# Fitting an antibody to ribonuclease P protein component 1

A protein surface that mixes leucines with lysines, carboxylates and amides poses an awkward chemical problem. A binder has to cover the greasy side chains without stranding their polar neighbors, which give up water as the interface closes. Our target, ribonuclease P protein component 1 from a Candidatus Woesearchaeota archaeon, offers such a site across its strands and loops.

Target sequence: MEKNVDILRGEFIGKQVKALNKGTEGKIIDESKNSFLIRTKNNMKKRLLKQNALFELKLKSGNALIDGNSILMKPEDRIKIRKPAQRVPKI

Starting antibody Fv: VH: QVQLQQSGAELARPGASVKLSCKASGYSITDRLIQWLKQRPGQGLEWIGAIYASAGYTKFTQKFKDKATLTADKSSTTAYMQLSSLASEDSAVYYCAREADDEPNLAYWGQGTTLTVSS VL: QAVVTQESALTTSPGETVTLTCRSSTGAVAESNDANWVQEKPDHLFTGLIGGTSKRAPGVPARFSGSLIGDKAALIITGAQTEDEAIYFCALWQNLIWVFGGGTKLTVL

Co-folded model of the target and the binder:
């Protein structure tokens, strides 16, 4: 599912998102550890839980699919996600 | 109004493949999560998997990941499921389903396609 | 993976309130499991009734409602009618898949 760690480190507020498991979509106006607060096209606020969600995040570089379980963390922690150190065998 | 029209009954031999179709009327199919399900005679429903073609996404349960292949064609508004290496346990009625516009996720169902695998 | 368990059969009478339940082997059913209820009537006629625990599909009669009750999802039929005689499936969303219960056969006498 997750293809790009750099996407996970980006700011999500202001981005368009769809929860594919629900069909619900809107613009992210706030983010917490467990949820997005979105504004729908009908100007309604809705909370999208991250747990078990399958998100399509719409970006200028192309849409990304995100497993909501992989981002069950505060936004400040999410932007600090790091790749594991990669060990290279010595000859 | 959402209508899902599935292809007609199939008779196949063991070891063959079959491709079932699910045509949407009045709506796009590639920007919806299209679900596929199996019901054997006298048994309940099994979820096979889903396709969200506009993002290149497919997902299957472990049981079906090597049995089923999902595709969709935007111009014909048709989703397809191919079943390979058919066996008697693949004899069942197969359904496609899709979401309502906000929820529920399994709101609209096709009429089902009966597959019979026999020697 | 999870096992979803429903009553195998329930009997009710016209005008009665009946509650069908849906339990998960992995723990309490939560809002994030997006409980869906699907009705099967004779000759393989499937209709989605409830999703997201409590949201009725368009055109579903108001006598059908859904909620979480204790650790379970529930489908509540308030004032059952004879045409409600059917098999009712619960589906729970977890780990990006749907897991279906075995279905409840509701008889209305």
């Amino acid at each position: 599912m997750e293809k790009n760690v750099d996407i996970l480190r980006g700011e999500f507020i202001g981005k368009q998102v769809k929860a594919l498991n629900k069909g619900t979509e809107g613009k992210i106006i706030d983010e917490s550890k467990n949820s997005f607060l979105i504004r729908t096209k009908n100007n309604m606020k809705k909370r999208l839980l991250k747990q078990n969600a399958l998100f399509e995040l719409k970006l200028k570089s192309g849409n990304a699919l995100i497993d909501g379980n992989s981002i069950l963390m505060k936004p400040e922690d999410r932007i600090k996600i790091r790749k594991p150190a990669q060990r290279v065998p010595k000859i | 109004q959402v209508q899902l029209q599935q292809s007609g009954a199939e008779l196949a031999r063991p070891g063959a493949s079959v491709k079932l179709s699910c045509k949407a009327s009045g709506y796009s199919i590639t920007d919806r999560l299209i679900q596929w399900l199996k019901q054997r005679p006298g048994q309940g429903l099994e979820w096979i998997g889903a396709i969200y073609a506009s993002a290149g996404y497919t997902k299957f349960t472990q049981k079906f990941k090597d049995k089923a292949t999902l595709t969709a064609d935007k111009s014909s508004t048709t989703a397809y499921m191919q079943l390979s290496s058919l066996a008697s346990e693949d004899s069942a009625v197969y359904y496609c389903a899709r979401e309502a516009d906000d929820e529920p996720n399994l709101a609209y169902w096709g009429q089902g396609t009966t597959l019979t695998v026999s020697s | 993976q999870a096992v979803v368990t429903q009553e195998s059969a329930l009997t009710t009478s016209p005008g009665e309130t009946v509650t069908l339940t849906c339990r998960s082997s992995t723990g309490a059913v939560a809002e994030s499991n997006d409980a869906n209820w699907v009705q099967e009537k004779p000759d393989h006629l499937f209709t989605g009734l409830i999703g997201g625990t409590s949201k009725r599909a368009p055109g579903v009669p108001a006598r059908f409602s859904g909620s979480l009750i204790g650790d379970k999802a529930a489908l509540i039929i308030t004032g059952a009618q004879t045409e409600d005689e059917a098999i009712y499936f619960c589906a729970l969303w977890q780990n990006l898949i749907w897991v279906f219960g075995g279905g409840t056969k509701l008889t209305v006498l």

All structures and binding outcomes here come from computation, with nothing measured. Antibody residues are marked heavy or light and numbered sequentially along each chain; unmarked residues are the target's. Each design is compared with the template, the best design so far.

## 1. Light Ser32Gln

What does a longer polar side chain do in CDR-L1, where light Ser32 lies against Gln51 and hydrogen-bonds to Asn52? Light Ser32Gln is predicted to bind worse. The glutamine touches both residues but shifts its hydrogen bond to Gln51, perhaps a poor trade.

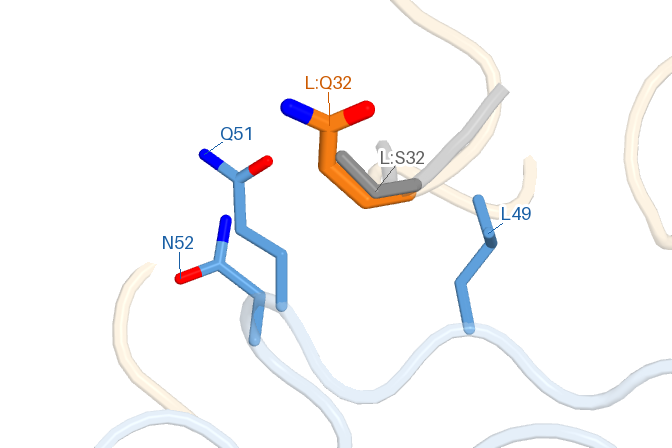
Light Ser32Gln near Gln51 and Asn52, with the old side chain gray, the new one orange and target residues blue. In every panel, a dashed line is a polar contact in that particular model; some don't hold up in repeat predictions, and the text doesn't count them.

## 2. Heavy Tyr57Lys/Asp101Glu, light Ser32Arg

Can charged side chains replace heavy Tyr57, which covers Leu54 and Leu65, and light Ser32, while heavy Asp101, grazing Gly23, lengthens? The set is computed to be very unfavorable, and no reliable complex emerges. Losing the ring over two leucines is one plausible cause.

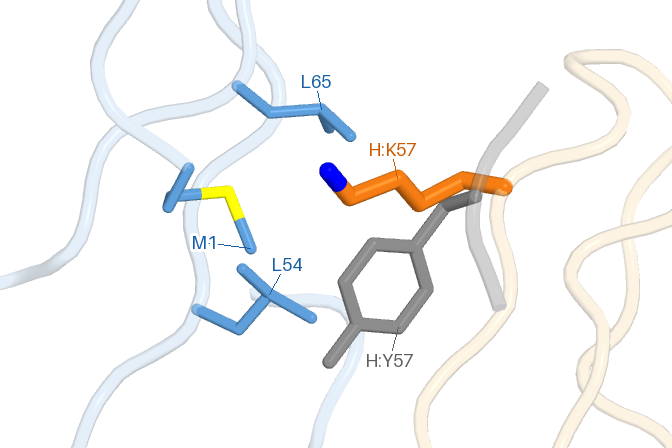
Heavy Tyr57Lys near Leu54 and Leu65, overlaid on the template's pose.

## 3. Heavy Tyr52Asp/Ala55Trp/Glu99Asp

Heavy Tyr52 touches Leu20 and hydrogen-bonds to Glu56, heavy Ala55 meets Leu65, and heavy Glu99 pairs with Lys18. What if all three change? The design is predicted to bind far worse, with its placement uncertain. Aspartate beside Glu56 could be repulsive, though the other changes may contribute.

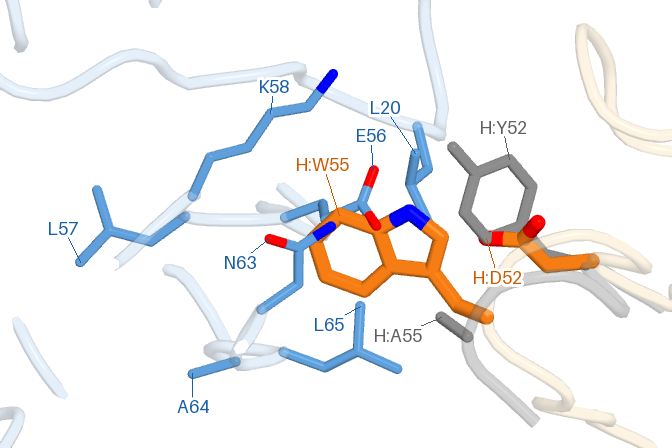
Heavy Tyr52Asp/Ala55Trp near Leu20, Glu56 and Leu65, overlaid on the template's pose.

## 4. Light Ser32Ala

Does light Ser32 need its hydroxyl beside Asn52? With alanine, predicted binding is about the same, and the template stays. Alanine still touches Gln51 and bonds to Asn52 through its backbone, so the hydroxyl looks dispensable.

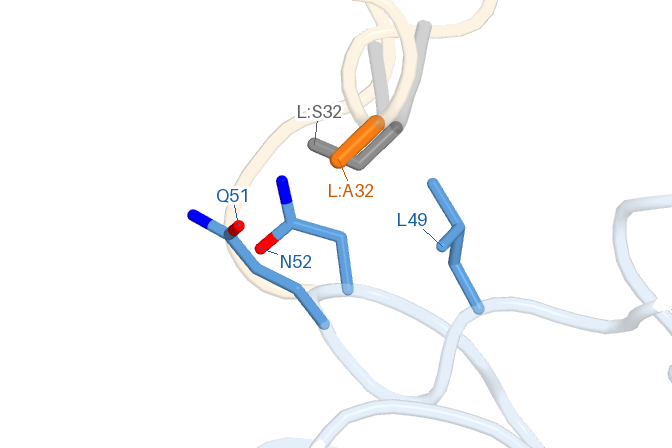
Light Ser32Ala beside Gln51 and Asn52.

## 5. Heavy Asp102Glu, light Asn95Thr/Leu96Thr

Heavy Asp102 bonds to Thr24 and pairs with Lys46, while light Asn95 and light Leu96 skim the area around Asn52. How do a longer acid and two threonines fare? They are predicted to weaken binding sharply. Without a dependable pose, the cause stays open.

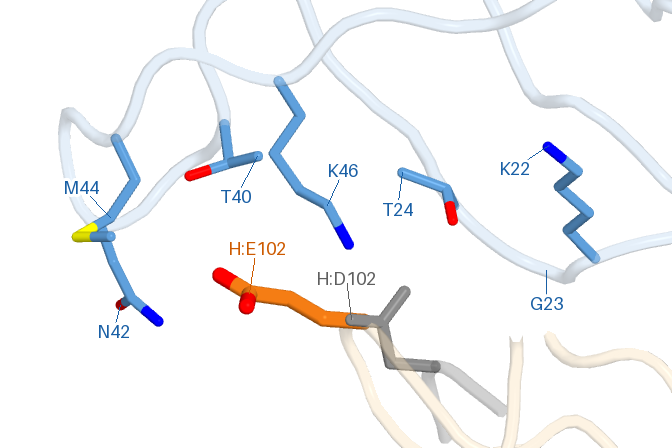
Heavy Asp102Glu near Thr24 and Lys46.

## 6. Heavy Leu33Val/Tyr52Trp, light Ser32Arg

What happens when heavy Leu33 and heavy Tyr52, both against Leu20, are resized and arginine replaces light Ser32 beside Asn52? Binding is predicted to be far worse, and the model finds no convincing arrangement. A disturbed fit around Leu20 and crowding near Asn52 are both possible.

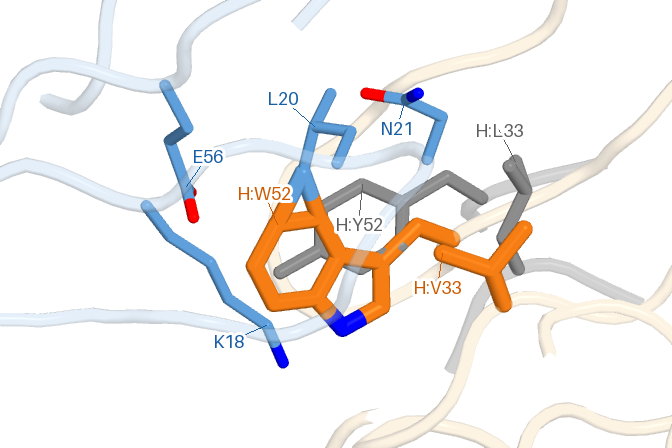
Heavy Leu33Val/Tyr52Trp around Leu20 and Glu56.

## 7. Light Ser32Leu

How does a hydrophobic replacement for light Ser32 sit against Gln51 and Asn52? The change is computed to be unfavorable. Leucine touches both, but light Glu31 leaves Leu49 and heavy Glu103 loses its salt bridge to Lys22, suggesting that the bulk shifts the fit.

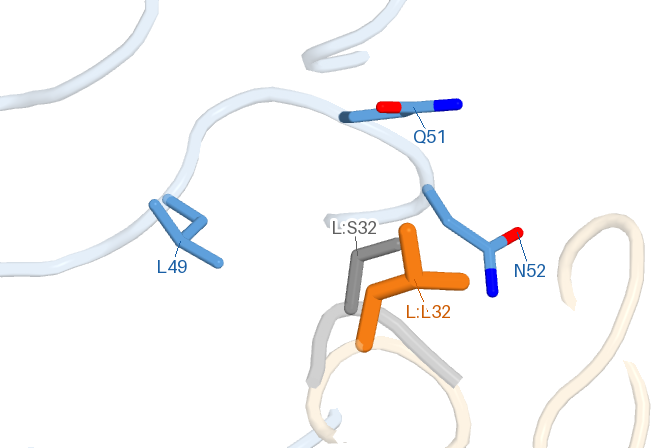
Light Ser32Leu beside Leu49, Gln51 and Asn52.

## 8. Heavy Asp31Gln/Tyr52Trp/Asn105Gln

Heavy Asp31 bonds to Lys18 through its backbone, heavy Tyr52 meets Leu20 and Glu56, and heavy Asn105 bonds to the Asn21 backbone. Is there room to enlarge all three? This design is predicted to bind much worse. Its pose is too uncertain to single out a culprit.

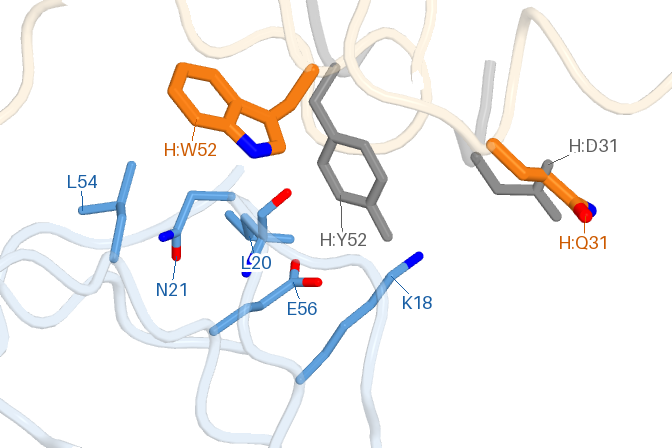
Heavy Asp31Gln/Tyr52Trp near Lys18, Leu20 and Glu56.

## 9. Heavy Ala55Gln/Asp101Glu, light Asn95Lys

Heavy Ala55 rests on Leu65, heavy Asp101 brushes Gly23, and light Asn95 brushes Asn52 and Asn69. What do longer side chains do here? Together they are predicted to strengthen binding, and this design becomes the template.

Heavy Gln55 keeps Leu65, reaches Asn63 and hydrogen-bonds to Glu56, a natural partner for an amide donor. Light Lys95 bonds to Asn52 through its backbone, while heavy Glu101 makes no lasting contact. Either new bond could help, but neither is tested alone.

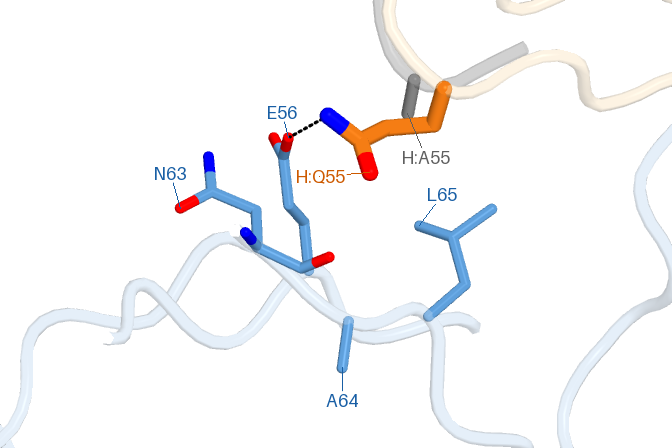
Heavy Ala55Gln beside Glu56, Asn63 and Leu65.

## 10. Light Glu31Phe

Light Glu31 lies against Leu49, so how does an aromatic ring compare? Predicted binding hardly moves, and the change is not kept. Phenylalanine only grazes Leu49, so it probably buries little greasy surface.

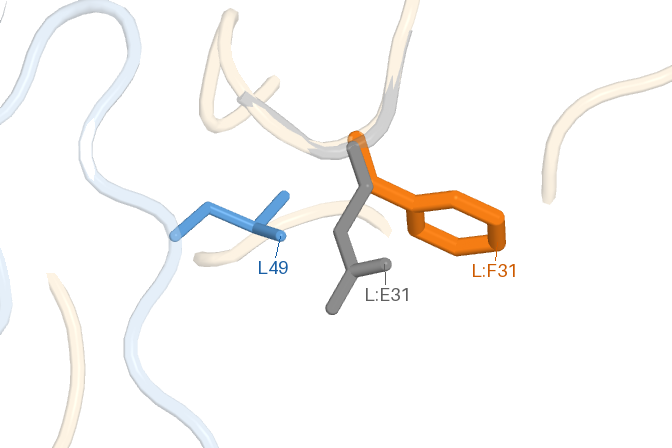
Light Glu31Phe near Leu49.

## 11. Heavy Glu101Asn/Asn105Leu, light Gln94Asp

Heavy Glu101 has no steady partner, heavy Asn105 bonds to the Asn21 backbone, and light Gln94 skims Asn52. What comes of changing these CDR3 positions? The design is predicted to bind better and takes over as template.

The new residues make little contact. Elsewhere, heavy Tyr52 gains Leu65, heavy Pro104 meets Lys22 and light Leu96 meets Asp67, while heavy Glu99 and heavy Asp102 lose their salt bridges to Lys18 and Lys46. The benefit may come from loops settling into closer packing.

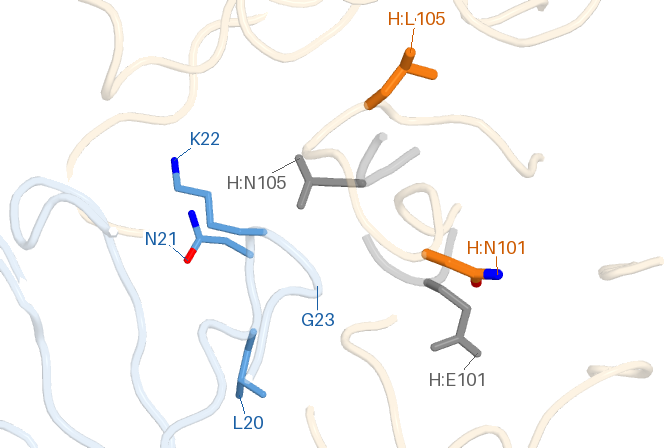
Heavy Glu101Asn/Asn105Leu near Asn21, Lys22 and Gly23.

## 12. Heavy Arg32Tyr/Glu103Asn, light Ser32Ala

Heavy Arg32 grazes Gly23, heavy Glu103 shares a backbone hydrogen bond with Lys22, and light Ser32 bonds to Asn52. Can both charges and the hydroxyl go? The combination is computed to be highly unfavorable, leaving no trustworthy pose. Alanine was tolerated on an earlier template, so suspicion leans toward the heavy changes.

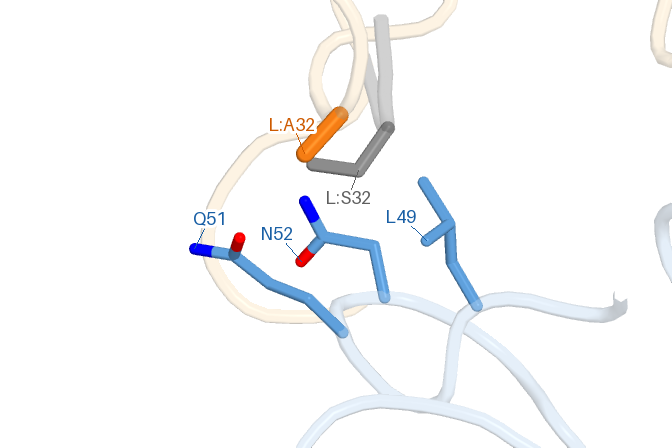
Light Ser32Ala near Gln51 and Asn52, overlaid on the template's pose.

## 13. Heavy Glu103Phe, light Ser32Asn/Asp34Leu

What if hydrophobic residues replace heavy Glu103 and light Asp34, both engaging Lys22, while light Ser32 beside Asn52 becomes asparagine? The result is predicted to bind far worse. Leucine touches Asn21 and Lys22 but cannot keep the aspartate's salt bridge, phenylalanine hardly reaches Lys22, and asparagine holds Asn52 only by its backbone. Leaving the lysine's charge unpaired may be costly.

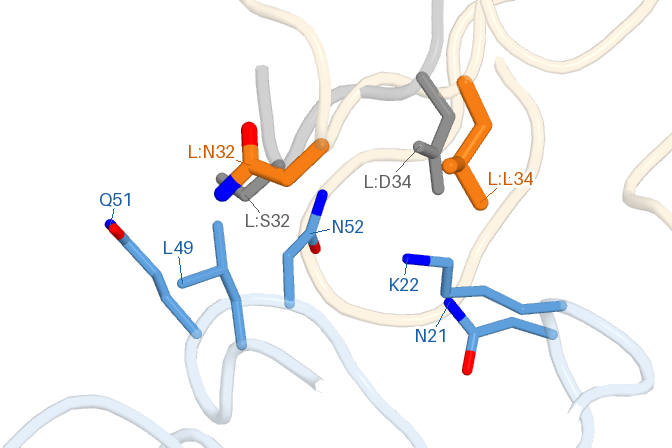
Light Ser32Asn/Asp34Leu near Asn21, Lys22 and Asn52.

## 14. Light Ser32Lys

Would a flexible cation suit the place of light Ser32, against Gln51 and Asn52? Lysine is predicted to weaken binding. It keeps Gln51 and a backbone bond to Asn52 but gains no acidic partner. Like glutamine and leucine, it may be too large.

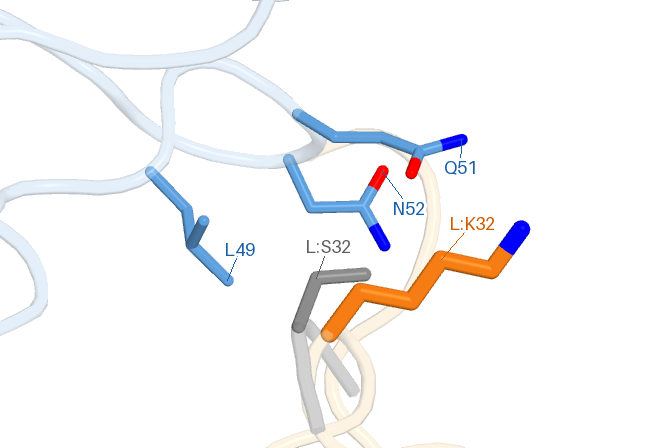
Light Ser32Lys beside Gln51 and Asn52.

## 15. Heavy Asn101Ser

Does size matter at heavy Asn101, which just brushes Lys22 and Gly23? Serine leaves predicted binding essentially unchanged, so asparagine stays. Its contacts are equally faint, as expected at an interface's edge.

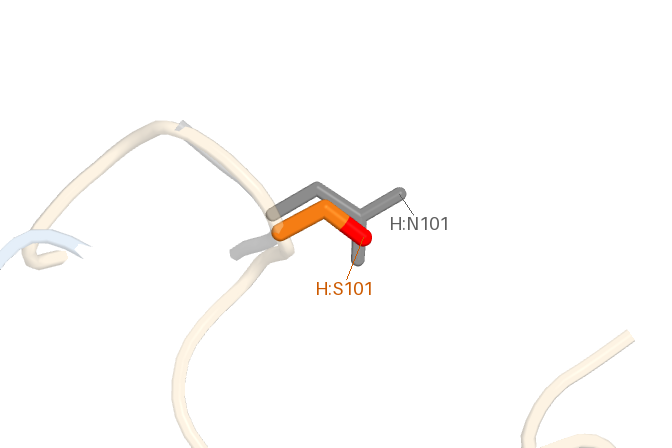
Heavy Asn101Ser, with no target residue close enough to show.

## 16. Light Leu96Tyr

Light Leu96 rests against Leu54 and Asp67. What does tyrosine make of that spot? It is predicted to bind worse. The ring adds packing and hydrogen-bonds to Asp67 and the backbones of Ala53 and Gly68, but heavy Tyr52 loses Leu65. The extra bonds may not repay displaced water and disturbed packing.

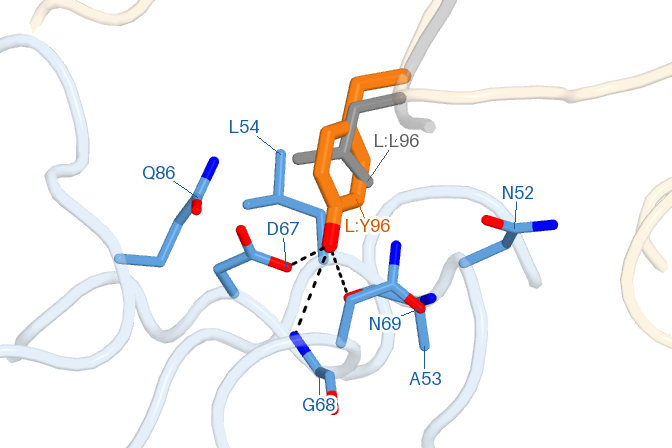
Light Leu96Tyr among Ala53, Leu54, Asp67 and Gly68.

## 17. Heavy Glu99Ile

Heavy Glu99, once paired with Lys18, now only grazes Asn21. How does isoleucine compare? The change is computed to be favorable and joins the template. Isoleucine nestles against Lys22, probably along its hydrocarbon stem, and removing an unpaired carboxylate may also lower the cost of shedding water.

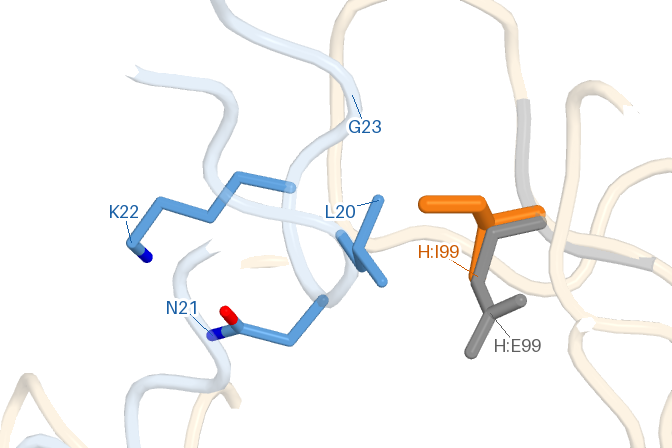
Heavy Glu99Ile beside Asn21 and Lys22.

## 18. Heavy Tyr52Trp/Asp102Thr, light Ser32Tyr

Heavy Tyr52 spans Leu20, Glu56 and Leu65, heavy Asp102 skims Lys22 through Thr24, and light Ser32 meets Gln51 and Asn52. How do two larger rings and a threonine fit? They are predicted to weaken binding.

Tryptophan keeps the Glu56 bond and reaches Lys18, tyrosine bonds to Gln51, and threonine stays peripheral. However, heavy positions 52 and 55 both leave Leu65, and light Glu31 leaves Leu49, which may outweigh the gains.

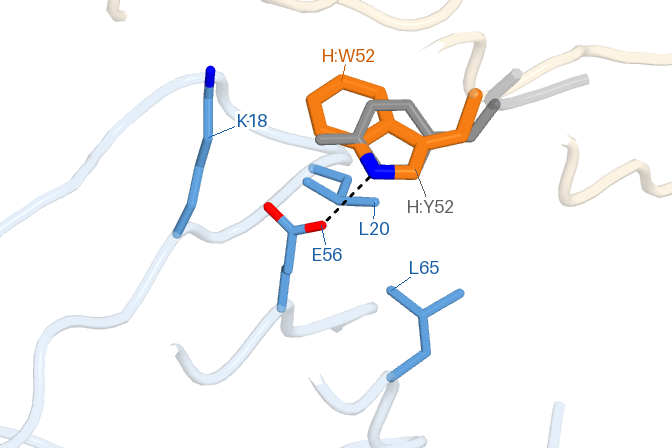
Heavy Tyr52Trp among Lys18, Leu20, Glu56 and Leu65.

## What this target wants

The best is design 17, carrying heavy Ala55Gln/Glu99Ile/Asp101Asn/Asn105Leu and light Gln94Asp/Asn95Lys. It has a confidently modelled interface and is predicted to bind far better than the starting antibody.

Final sequence: VH: QVQLQQSGAELARPGASVKLSCKASGYSITDRLIQWLKQRPGQGLEWIGAIYASQGYTKFTQKFKDKATLTADKSSTTAYMQLSSLASEDSAVYYCARIANDEPLLAYWGQGTTLTVSS VL: QAVVTQESALTTSPGETVTLTCRSSTGAVAESNDANWVQEKPDHLFTGLIGGTSKRAPGVPARFSGSLIGDKAALIITGAQTEDEAIYFCALWDKLIWVFGGGTKLTVL

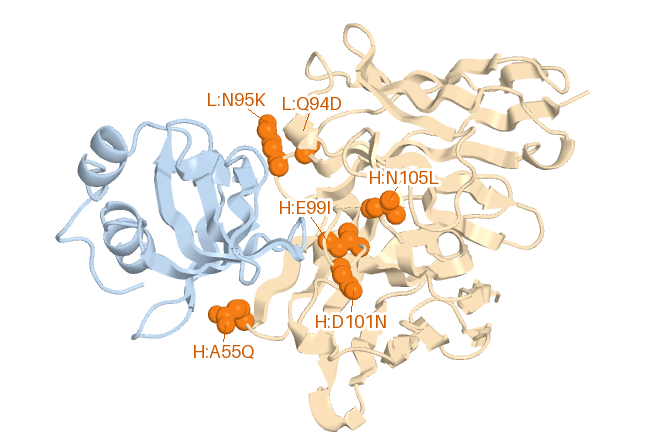
The final complex, with the target pale blue, the antibody pale orange and changed side chains as orange spheres.

The predictions favor keeping Leu20, Leu54 and Leu65 covered, here by heavy Leu33, heavy Tyr52, heavy Tyr57 and light Leu96. Hydrogen-bond donors at heavy 52 and 55 suit Glu56. Lys22 appears to want both an acid, light Asp34, and nonpolar packing from heavy Ile99 and heavy Pro104. Around Asn52, the favored arrangement is a small residue at light 32, with light Trp93 and the backbone of light Lys95 alongside.

The predictions argue against bulk at light 32, tyrosine at light 96 and an unpaired acid at heavy 99. Stripping the acids beside Lys22 or replacing heavy Tyr52 also looks risky, though those changes appear only in combinations. Above all, the predictions favor new contacts that leave the existing packing intact.